# Designing a minibinder against a Rhodobacterales sulfurtransferase

Target, a sulfurtransferase from Rhodobacterales: MFNLKALFGTGLDAADAIEKHRNGTITVVDVRDLTEVRTSGLARGALHIPLSSLQKKADPKNPEFITDLHANACIALYCASGARSMAGKRILKKLGYQNVHNIGGLDHWRRAGGVVEAI

Starting binder: MPPSVEEEIEIAIRLIDRSIEDGKLFMRLARESEDEDISPESVRKMLESFREELQRYFERLFELLEKRKKKKQ

Structure prediction before any mutation:
């Protein structure tokens, strides 16, 4: 039975996100800053959008809008610890994104078997 | 090309700054808690994570400062 808690940002974990990402049905976003990504790498296939620029890059009315954010209805955010992903989820919800999930930190992605690539 | 000691120090400082800002952001969000409920256990886990992370970055920074001191001698 598919988990309705995923619609509210609870219950969808990193393992769920990895499977959906492999199937092309979820967009994964890394909201850490560039220094962190250079140090640790990036989840394979994730969009890198630092939290500080997320509002403008997720707003379709903004010239810097990243169209890949509309590729899937389902979006998963991660950062280092989950704090920025929590804030990012709130930002996206206010912009009208309805299916947004905080999957915690890069460690959760890695421990669930997610691939992390150096940039 | 590996980063210089000076570049590694700057990276360590940026990571420390980032971790401190994360802690401040978390506490602000916890104060404003709604559907993203912040339980006492989740607060404890998050604060312990910040402490461990900062400890690692401080230790790295100290190592780099000692390495730079030896190069100047």
């Amino acid at each position: 039975m598919f988990n309705l808690k995923a619609l509210f940002g609870t219950g969808l974990d990193a393992a769920d996100a990895i499977e959906k990402h492999r199937n092309g049905t979820i967009t994964v976003v890394d909201v850490r800053d560039l220094t962190e990504v250079r140090t640790s790498g990036l989840a394979r296939g994730a969009l890198h959008i630092p939290l500080s620029s997320l509002q403008k890059k997720a707003d379709p009315k903004n010239p810097e809008f990243i169209t890949d954010l509309h590729a899937n209805a389902c979006i998963a955010l991660y950062c280092a610890s989950g704090a920025r992903s929590m804030a990012g989820k709130r930002i996206l919800k206010k912009l009208g994104y309805q299916n947004v999930h905080n999957i915690g930190g890069l460690d959760h992605w890695r421990r669930a078997g997610g691939v992390v690539e150096a940039i | 090309m590996p980063p210089s000691v000076e570049e590694e120090i700057e990276i360590a400082i940026r990571l420390i700054d980032r971790s401190i800002e994360d802690g401040k952001l978390f506490m602000r969000l916890a104060r404003e808690s709604e559907d993203e409920d912040i339980s006492p256990e989740s607060v404890r886990k998050m604060l312990e994570s910040f402490r461990e992370e900062l400890q690692r970055y401080f230790e790295r920074l100290f190592e780099l400062l000692e390495k730079r001191k030896k190069k100047k001698q």

All structures here, and all verdicts on whether binding rises, falls or holds, come from computation rather than measurement.

## Leucines of the first helix

What does L29M do to the starting binder, our initial reference?

Prediction: Computed binding is about the same. In the binder's first helix, methionine lies against target M86, A87 and R90 just as leucine does, so either seems adequate in this setting. A variant replaces the reference only when it scores above it, so L29 stays.

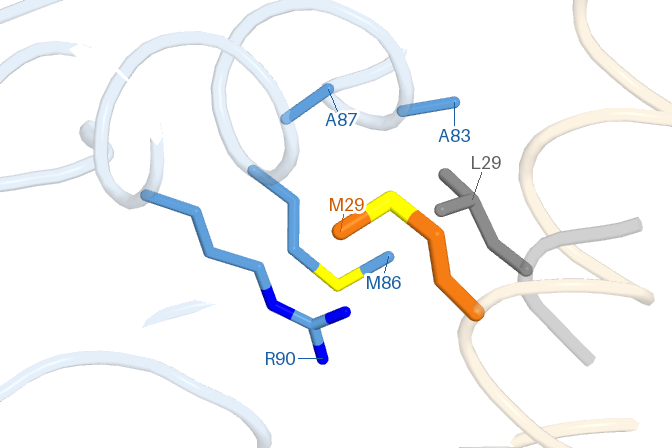
L29M beside target M86, A87 and R90, with the old side chain gray, the new one orange and target residues blue. Dashes in these pictures mark polar contacts in a single prediction; the text goes by what most predictions agree on, which may be fewer bonds.

What about L25N, one turn earlier?

Prediction: The variant scores below the reference. Leucine rests on target A83, R84 and A87, whereas with asparagine the binder cannot be placed reliably. A polar amide is probably a poor cover for the two alanines.

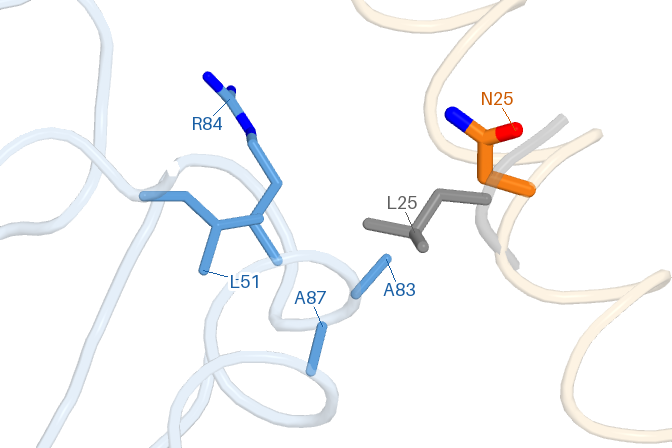
L25N with target A83, R84 and A87.

## The loop and second helix

How does the loop substitution I38V fare?

Prediction: The modelled interaction is essentially unchanged. Isoleucine touches target M86, while the shorter valine makes no consistent contact, and binder M46 also leaves target S81. These contacts appear dispensable here.

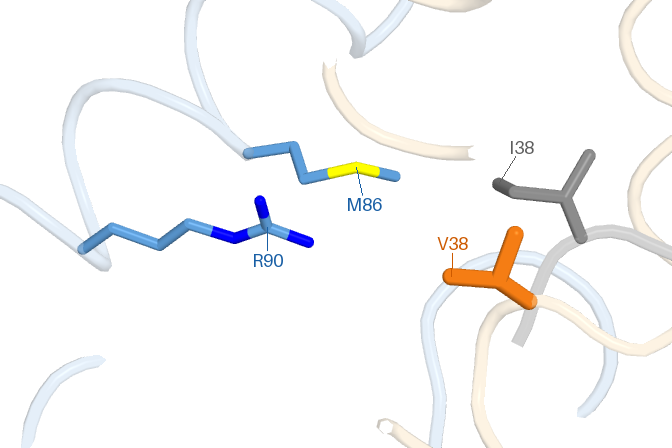
I38V near target M86 and R90.

Does K45R, in the second helix, make a difference?

Prediction: Computed binding goes up, and K45R enters the reference. Both side chains are positive and neither touches the target consistently at this stage, so the contacts do not explain the gain.

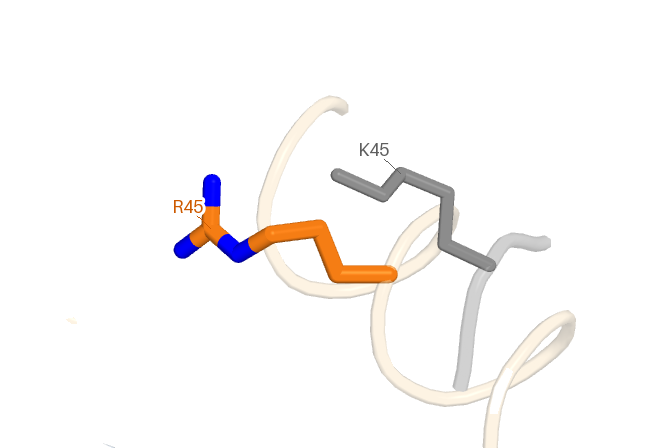
K45R, with no target residue near enough to be drawn.

What follows from F50L in the same helix?

Prediction: The variant scores about level with the reference. Leucine reaches target S81, where phenylalanine has no lasting target contact, but binder F26 loses target M86. The two effects may cancel, and F50 stays.

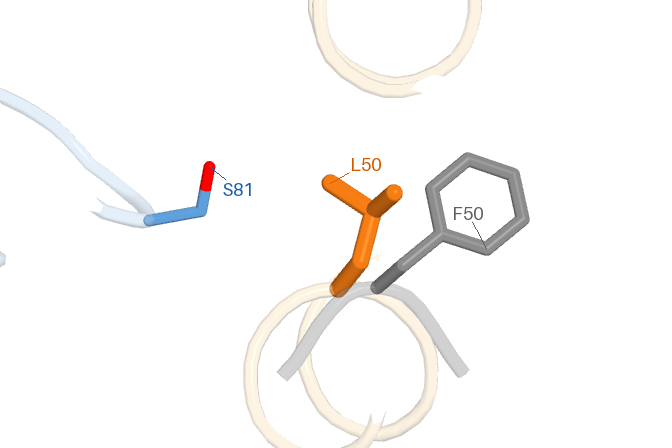
F50L next to target S81.

## Facing target T35, T39 and R84

How does the binder respond to D22E/L25Y/E53I?

Prediction: It is far less likely to bind, by the model. In the reference, D22 forms a salt bridge with target R84, L25 covers target A83, R84 and A87, and E53 grazes target A80 and S81. The variant has no trustworthy placement. A longer acid or a bulky tyrosine could disturb the fit around R84, but the three substitutions cannot be separated.

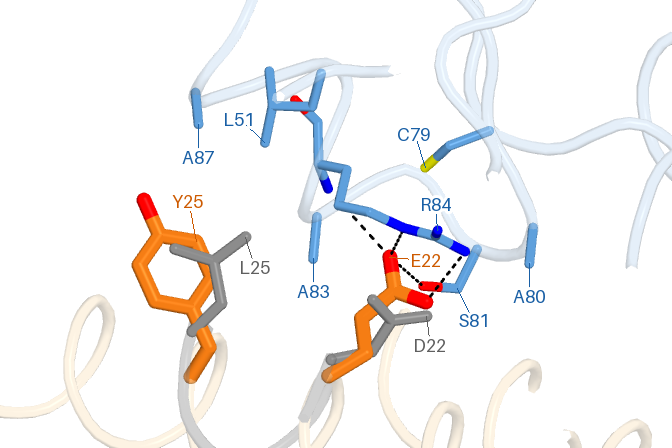
D22E and L25Y near target A83, R84 and A87.

What happens with L15I in the first helix?

Prediction: The modelled interaction gets stronger, and L15I is carried forward. Leucine touches target E36, while isoleucine meets target T39, as binder Y57 now does too. Binder R18 loses its packing on target E36, and binder D35 its salt bridge to target R90. Threonine's methyl group plausibly suits a nonpolar side chain better than glutamate does.

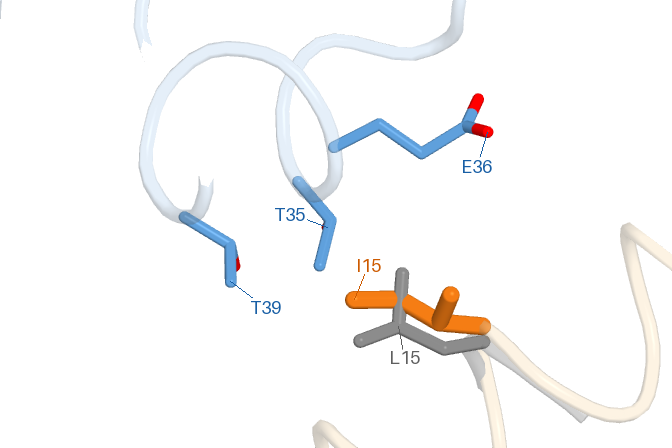
L15I with target T35, E36 and T39.

How does R14E/L25I/D35E compare?

Prediction: It scores below the reference. Binder E14 hydrogen-bonds to target T35, which arginine only brushes. Binder E35 pairs with target R90, whereas aspartate just grazes target K89. However, I25 keeps only A83 of leucine's target partners, and binder M46 moves from target A83 to M86. Lost coverage at position 25 may outweigh the new polar contacts, though no variant isolates it.

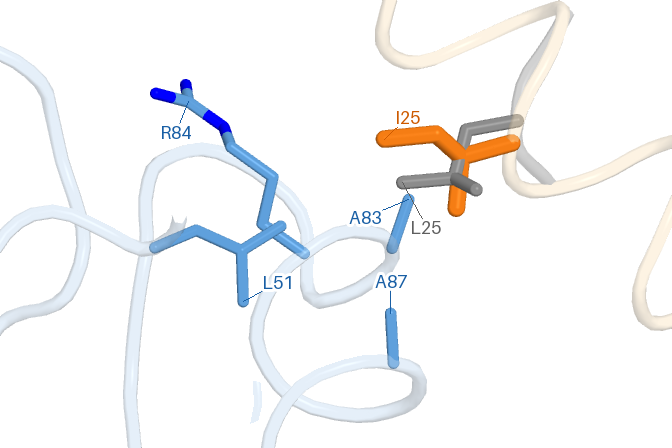
L25I beside target A83, R84 and A87.

And R14K/R18Q/E53Q?

Prediction: Computed binding holds roughly steady, so the reference stands. Binder K14 gives up a faint contact with target T35. Q18 still leans on target R84 without arginine's repulsion, but loses the salt bridge to target D33. Q53 removes a negative charge near target E36 and skims target A80. Relieved repulsion may balance the lost attraction.

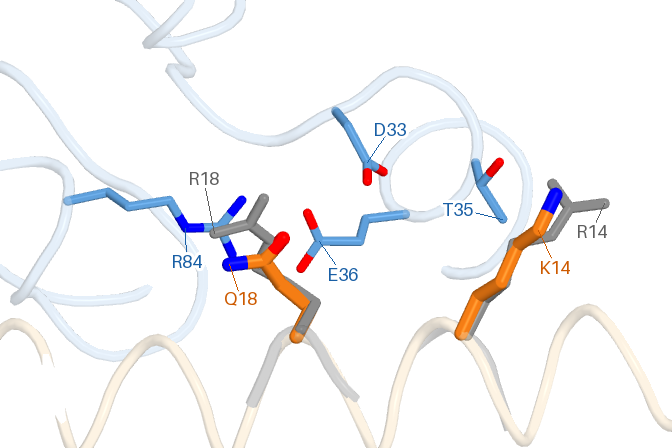
R18Q and R14K near target D33, T35, E36 and R84.

What does an aromatic ring do in I15F?

Prediction: The variant is a poorer predicted binder. Phenylalanine spreads over target T35, E36 and T39, where isoleucine touches only T39, and binder Y57 loses its contact with T39. The ring may be too bulky for this largely polar patch.

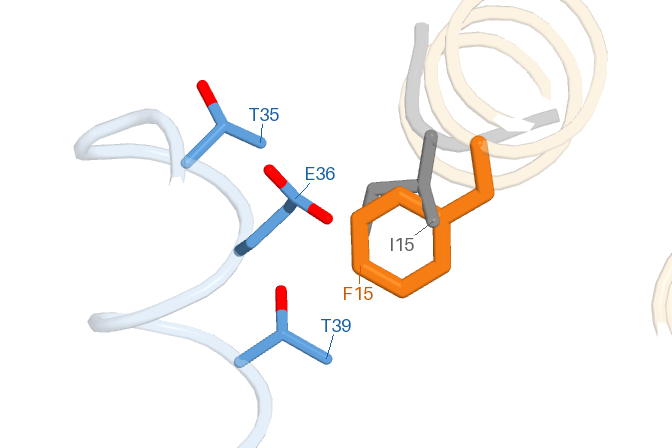
I15F against target T35, E36 and T39.

## Around target M86 and R90

Where does I15L/L29W/Y57Q land?

Prediction: It lands below the reference. Binder L15 extends from target T39 onto T35 and E36, while Q57 abandons tyrosine's contact with T39. W29 keeps target M86, A87 and R90 but lacks the backbone hydrogen bond to R90 seen with L29 in this reference. Gains elsewhere, including a bridge from binder D35 to target R90, do not compensate. Reversing L15I probably contributes.

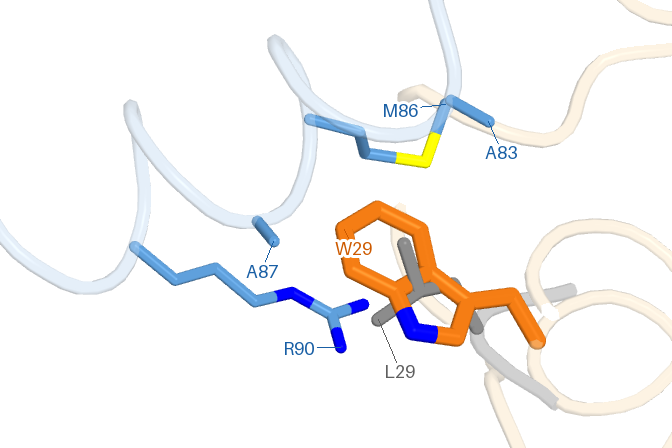
L29W with target M86, A87 and R90.

What is the effect of I15L/L29E/D35G?

Prediction: The modelled interaction gets weaker. Binder L15 trades target T39 for E36, and G35 loses aspartate's light touch on target K89. E29 forms a salt bridge with target R90 but brings charge against nonpolar M86 and A87. The binder shifts, losing the bridge from its D37 to target K89 and its M46 contacts with target G82 and A83. Any of the three substitutions could be responsible.

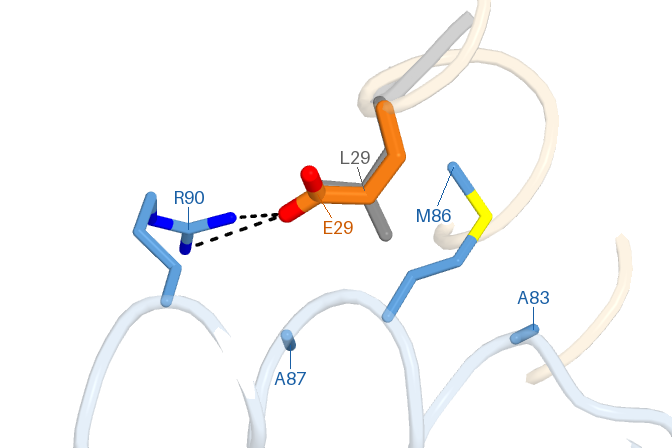
L29E facing target M86, A87 and R90.

## Charges and packing along both helices

How does E53V, in the second helix, fare?

Prediction: It scores above the reference and takes its place. Glutamate sits near the like charge of target E36, while valine is neutral and only skims target A80. Binder D35 regains its bridge to target R90, binder R45 hydrogen-bonds to the target's N102 backbone, and binder E48 to target H108. Removing the repulsion may let the helix settle, although the earlier combinations that removed this charge bring no gain.

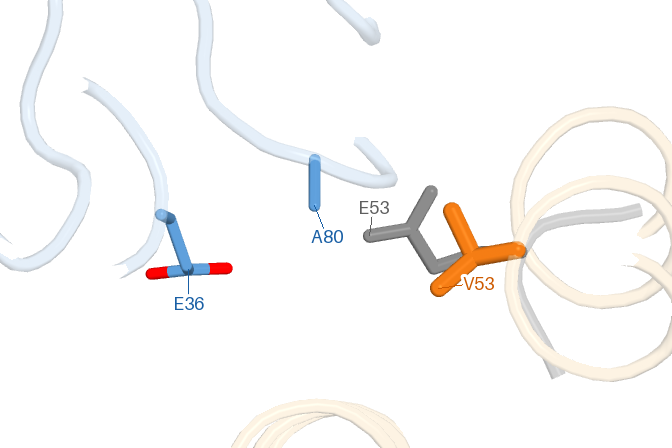
E53V near target E36 and A80.

What comes of R18E/L29M/M46Q?

Prediction: Computed binding goes down sharply. Binder E18 turns repulsion from target R84 into a salt bridge, but lies close to the acidic target D33 and E36. M29 loses target R90, and Q46 hydrogen-bonds to target S81 where methionine packs on it. Second-helix hydrogen bonds also vanish: binder R45 to target N102, E48 to target H108, and S49 to target D107. Crowded negative charges are a plausible, unproven part of the cost.

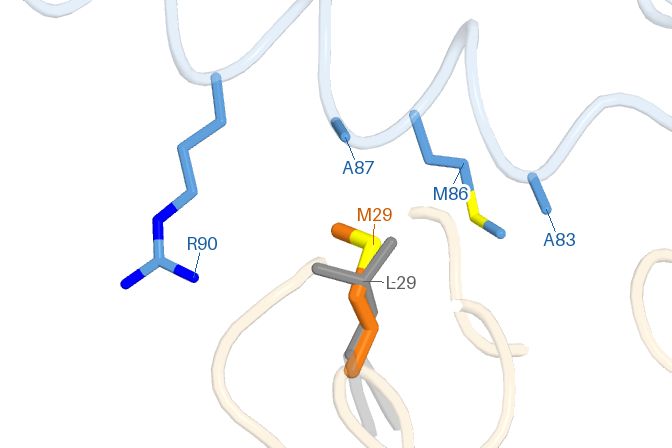
L29M with target A83, M86, A87 and R90.

How does R18Q/L29M/D37E compare?

Prediction: This variant is less likely to bind, by the model. Binder Q18 stays on target R84 without the repulsion. In the loop, E37 keeps aspartate's contacts with target M86 and K89 and adds a hydrogen bond to target N102, while binder R56 pairs with target D107. Yet M29 again loses target R90 and the same second-helix hydrogen bonds disappear, which may outweigh the additions.

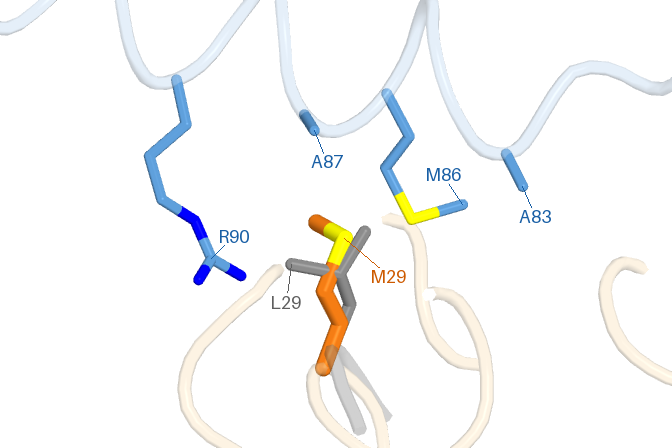
L29M alongside target M86, A87 and R90.

What does D37E do alone?

Prediction: The modelled interaction gets weaker. Glutamate retains the salt bridge to target K89 and the contact with target M86, but no longer packs against K89. Binder E52 also loses its bridge to target R111. The shorter aspartate apparently seats the loop better.

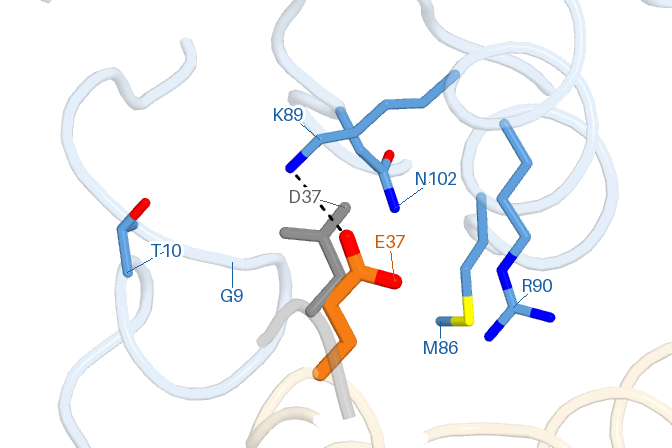
D37E near target M86, K89 and N102.

How does I15F fare now that V53 is present?

Prediction: It again scores below the reference. Phenylalanine adds target T35 and E36 to isoleucine's T39, and binder L25 gains target A87, but the hydrogen bonds from binder R45, E48 and S49 are lost. As before, the larger side chain seems to unsettle contacts made by the other helix.

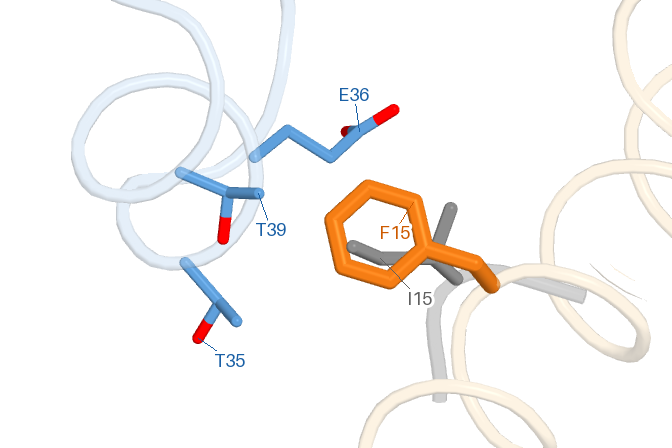
I15F beside target T35, E36 and T39.

And L29M by itself on this reference?

Prediction: Computed binding goes down. Methionine keeps target M86 and A87 but loses both the packing and the backbone hydrogen bond with target R90, and the same second-helix bonds go too. The substitution is neutral in the starting binder, where it keeps R90 and the backbone bond is not seen, so its cost appears to depend on the surrounding interface.

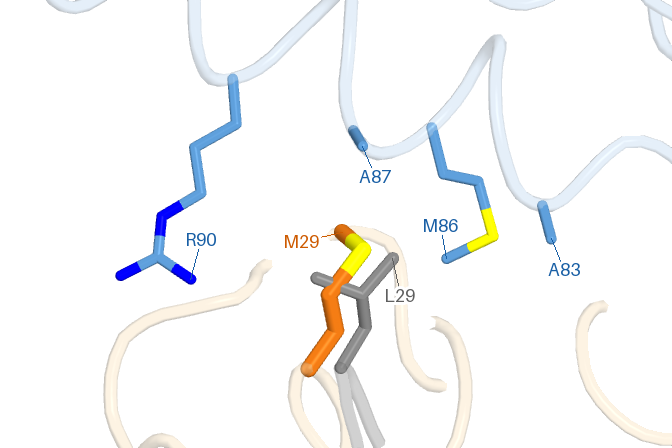
L29M near target M86, A87 and R90.

What results from R14K/M46F/E48D?

Prediction: The variant is a better predicted binder and becomes the reference. Binder K14 drops a marginal contact with target T35. F46 covers target A83 as well as methionine's partner, S81. D48 keeps the bridge to target R111, though it loses the hydrogen bond to target H108 and approaches the like charge of target D107. Binder F26 gains target A83, and binder R45 gains target G104. Fuller nonpolar packing around A83 is a reasonable explanation, but the credit belongs to the set.

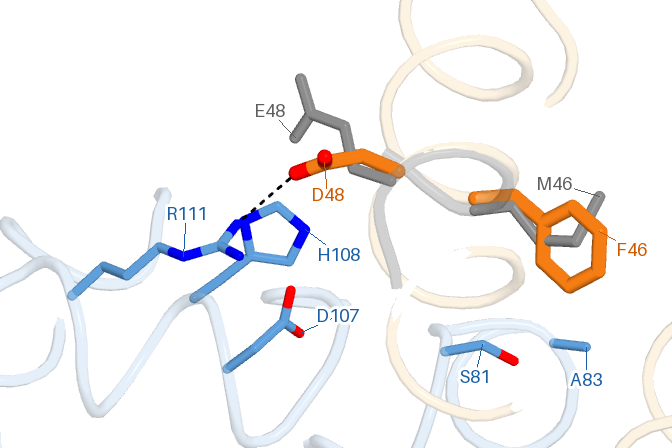
E48D and M46F with target S81, A83, D107, H108 and R111.

## What this target asks of a binder

The best design carries R14K/L15I/K45R/M46F/E48D/E53V. It scores far above the starting binder, and its interface is modelled with confidence.

Its sequence: MPPSVEEEIEIAIKIIDRSIEDGKLFMRLARESEDEDISPESVRRFLDSFREVLQRYFERLFELLEKRKKKKQ

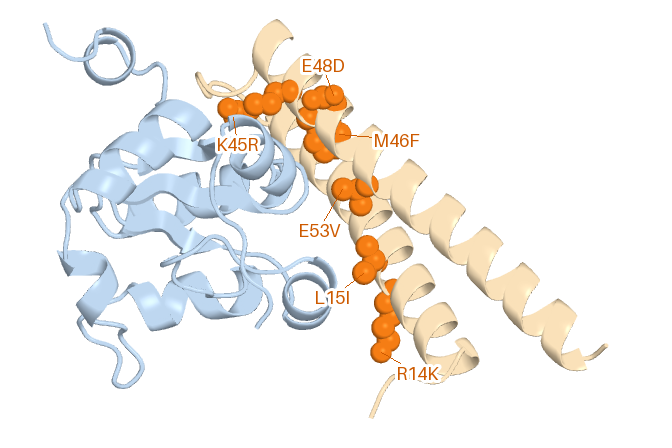
The final complex, with the target pale blue, the binder pale orange and side chains that differ from the start as orange spheres.

The predictions favor a nonpolar center over target A83, M86 and A87, supplied by binder L25, F26, L29 and F46. Leucine is the best-supported choice at 25 and 29. Near target T39, they favor isoleucine at binder position 15, with Y57 sharing that contact.

Around this center, the favored design matches acids to the target's positive residues: binder D22 to R84, E32 and D35 to R90, D37 to K89, and D48 and E52 to R111. Of these, only D37 is varied alone, and aspartate is preferred to glutamate. Binder R45 and S49 add hydrogen bonds to the target's N102 backbone and to its D107 and H108, respectively. At binder position 53, valine is preferred to an acid near target E36.

The predictions argue against asparagine at binder position 25, phenylalanine at 15 and methionine at 29 in the refined interface, and less certainly against an acid at 18. An added salt bridge or hydrogen bond is no assurance of better computed binding, since several variants gain one, lose contacts elsewhere and score lower.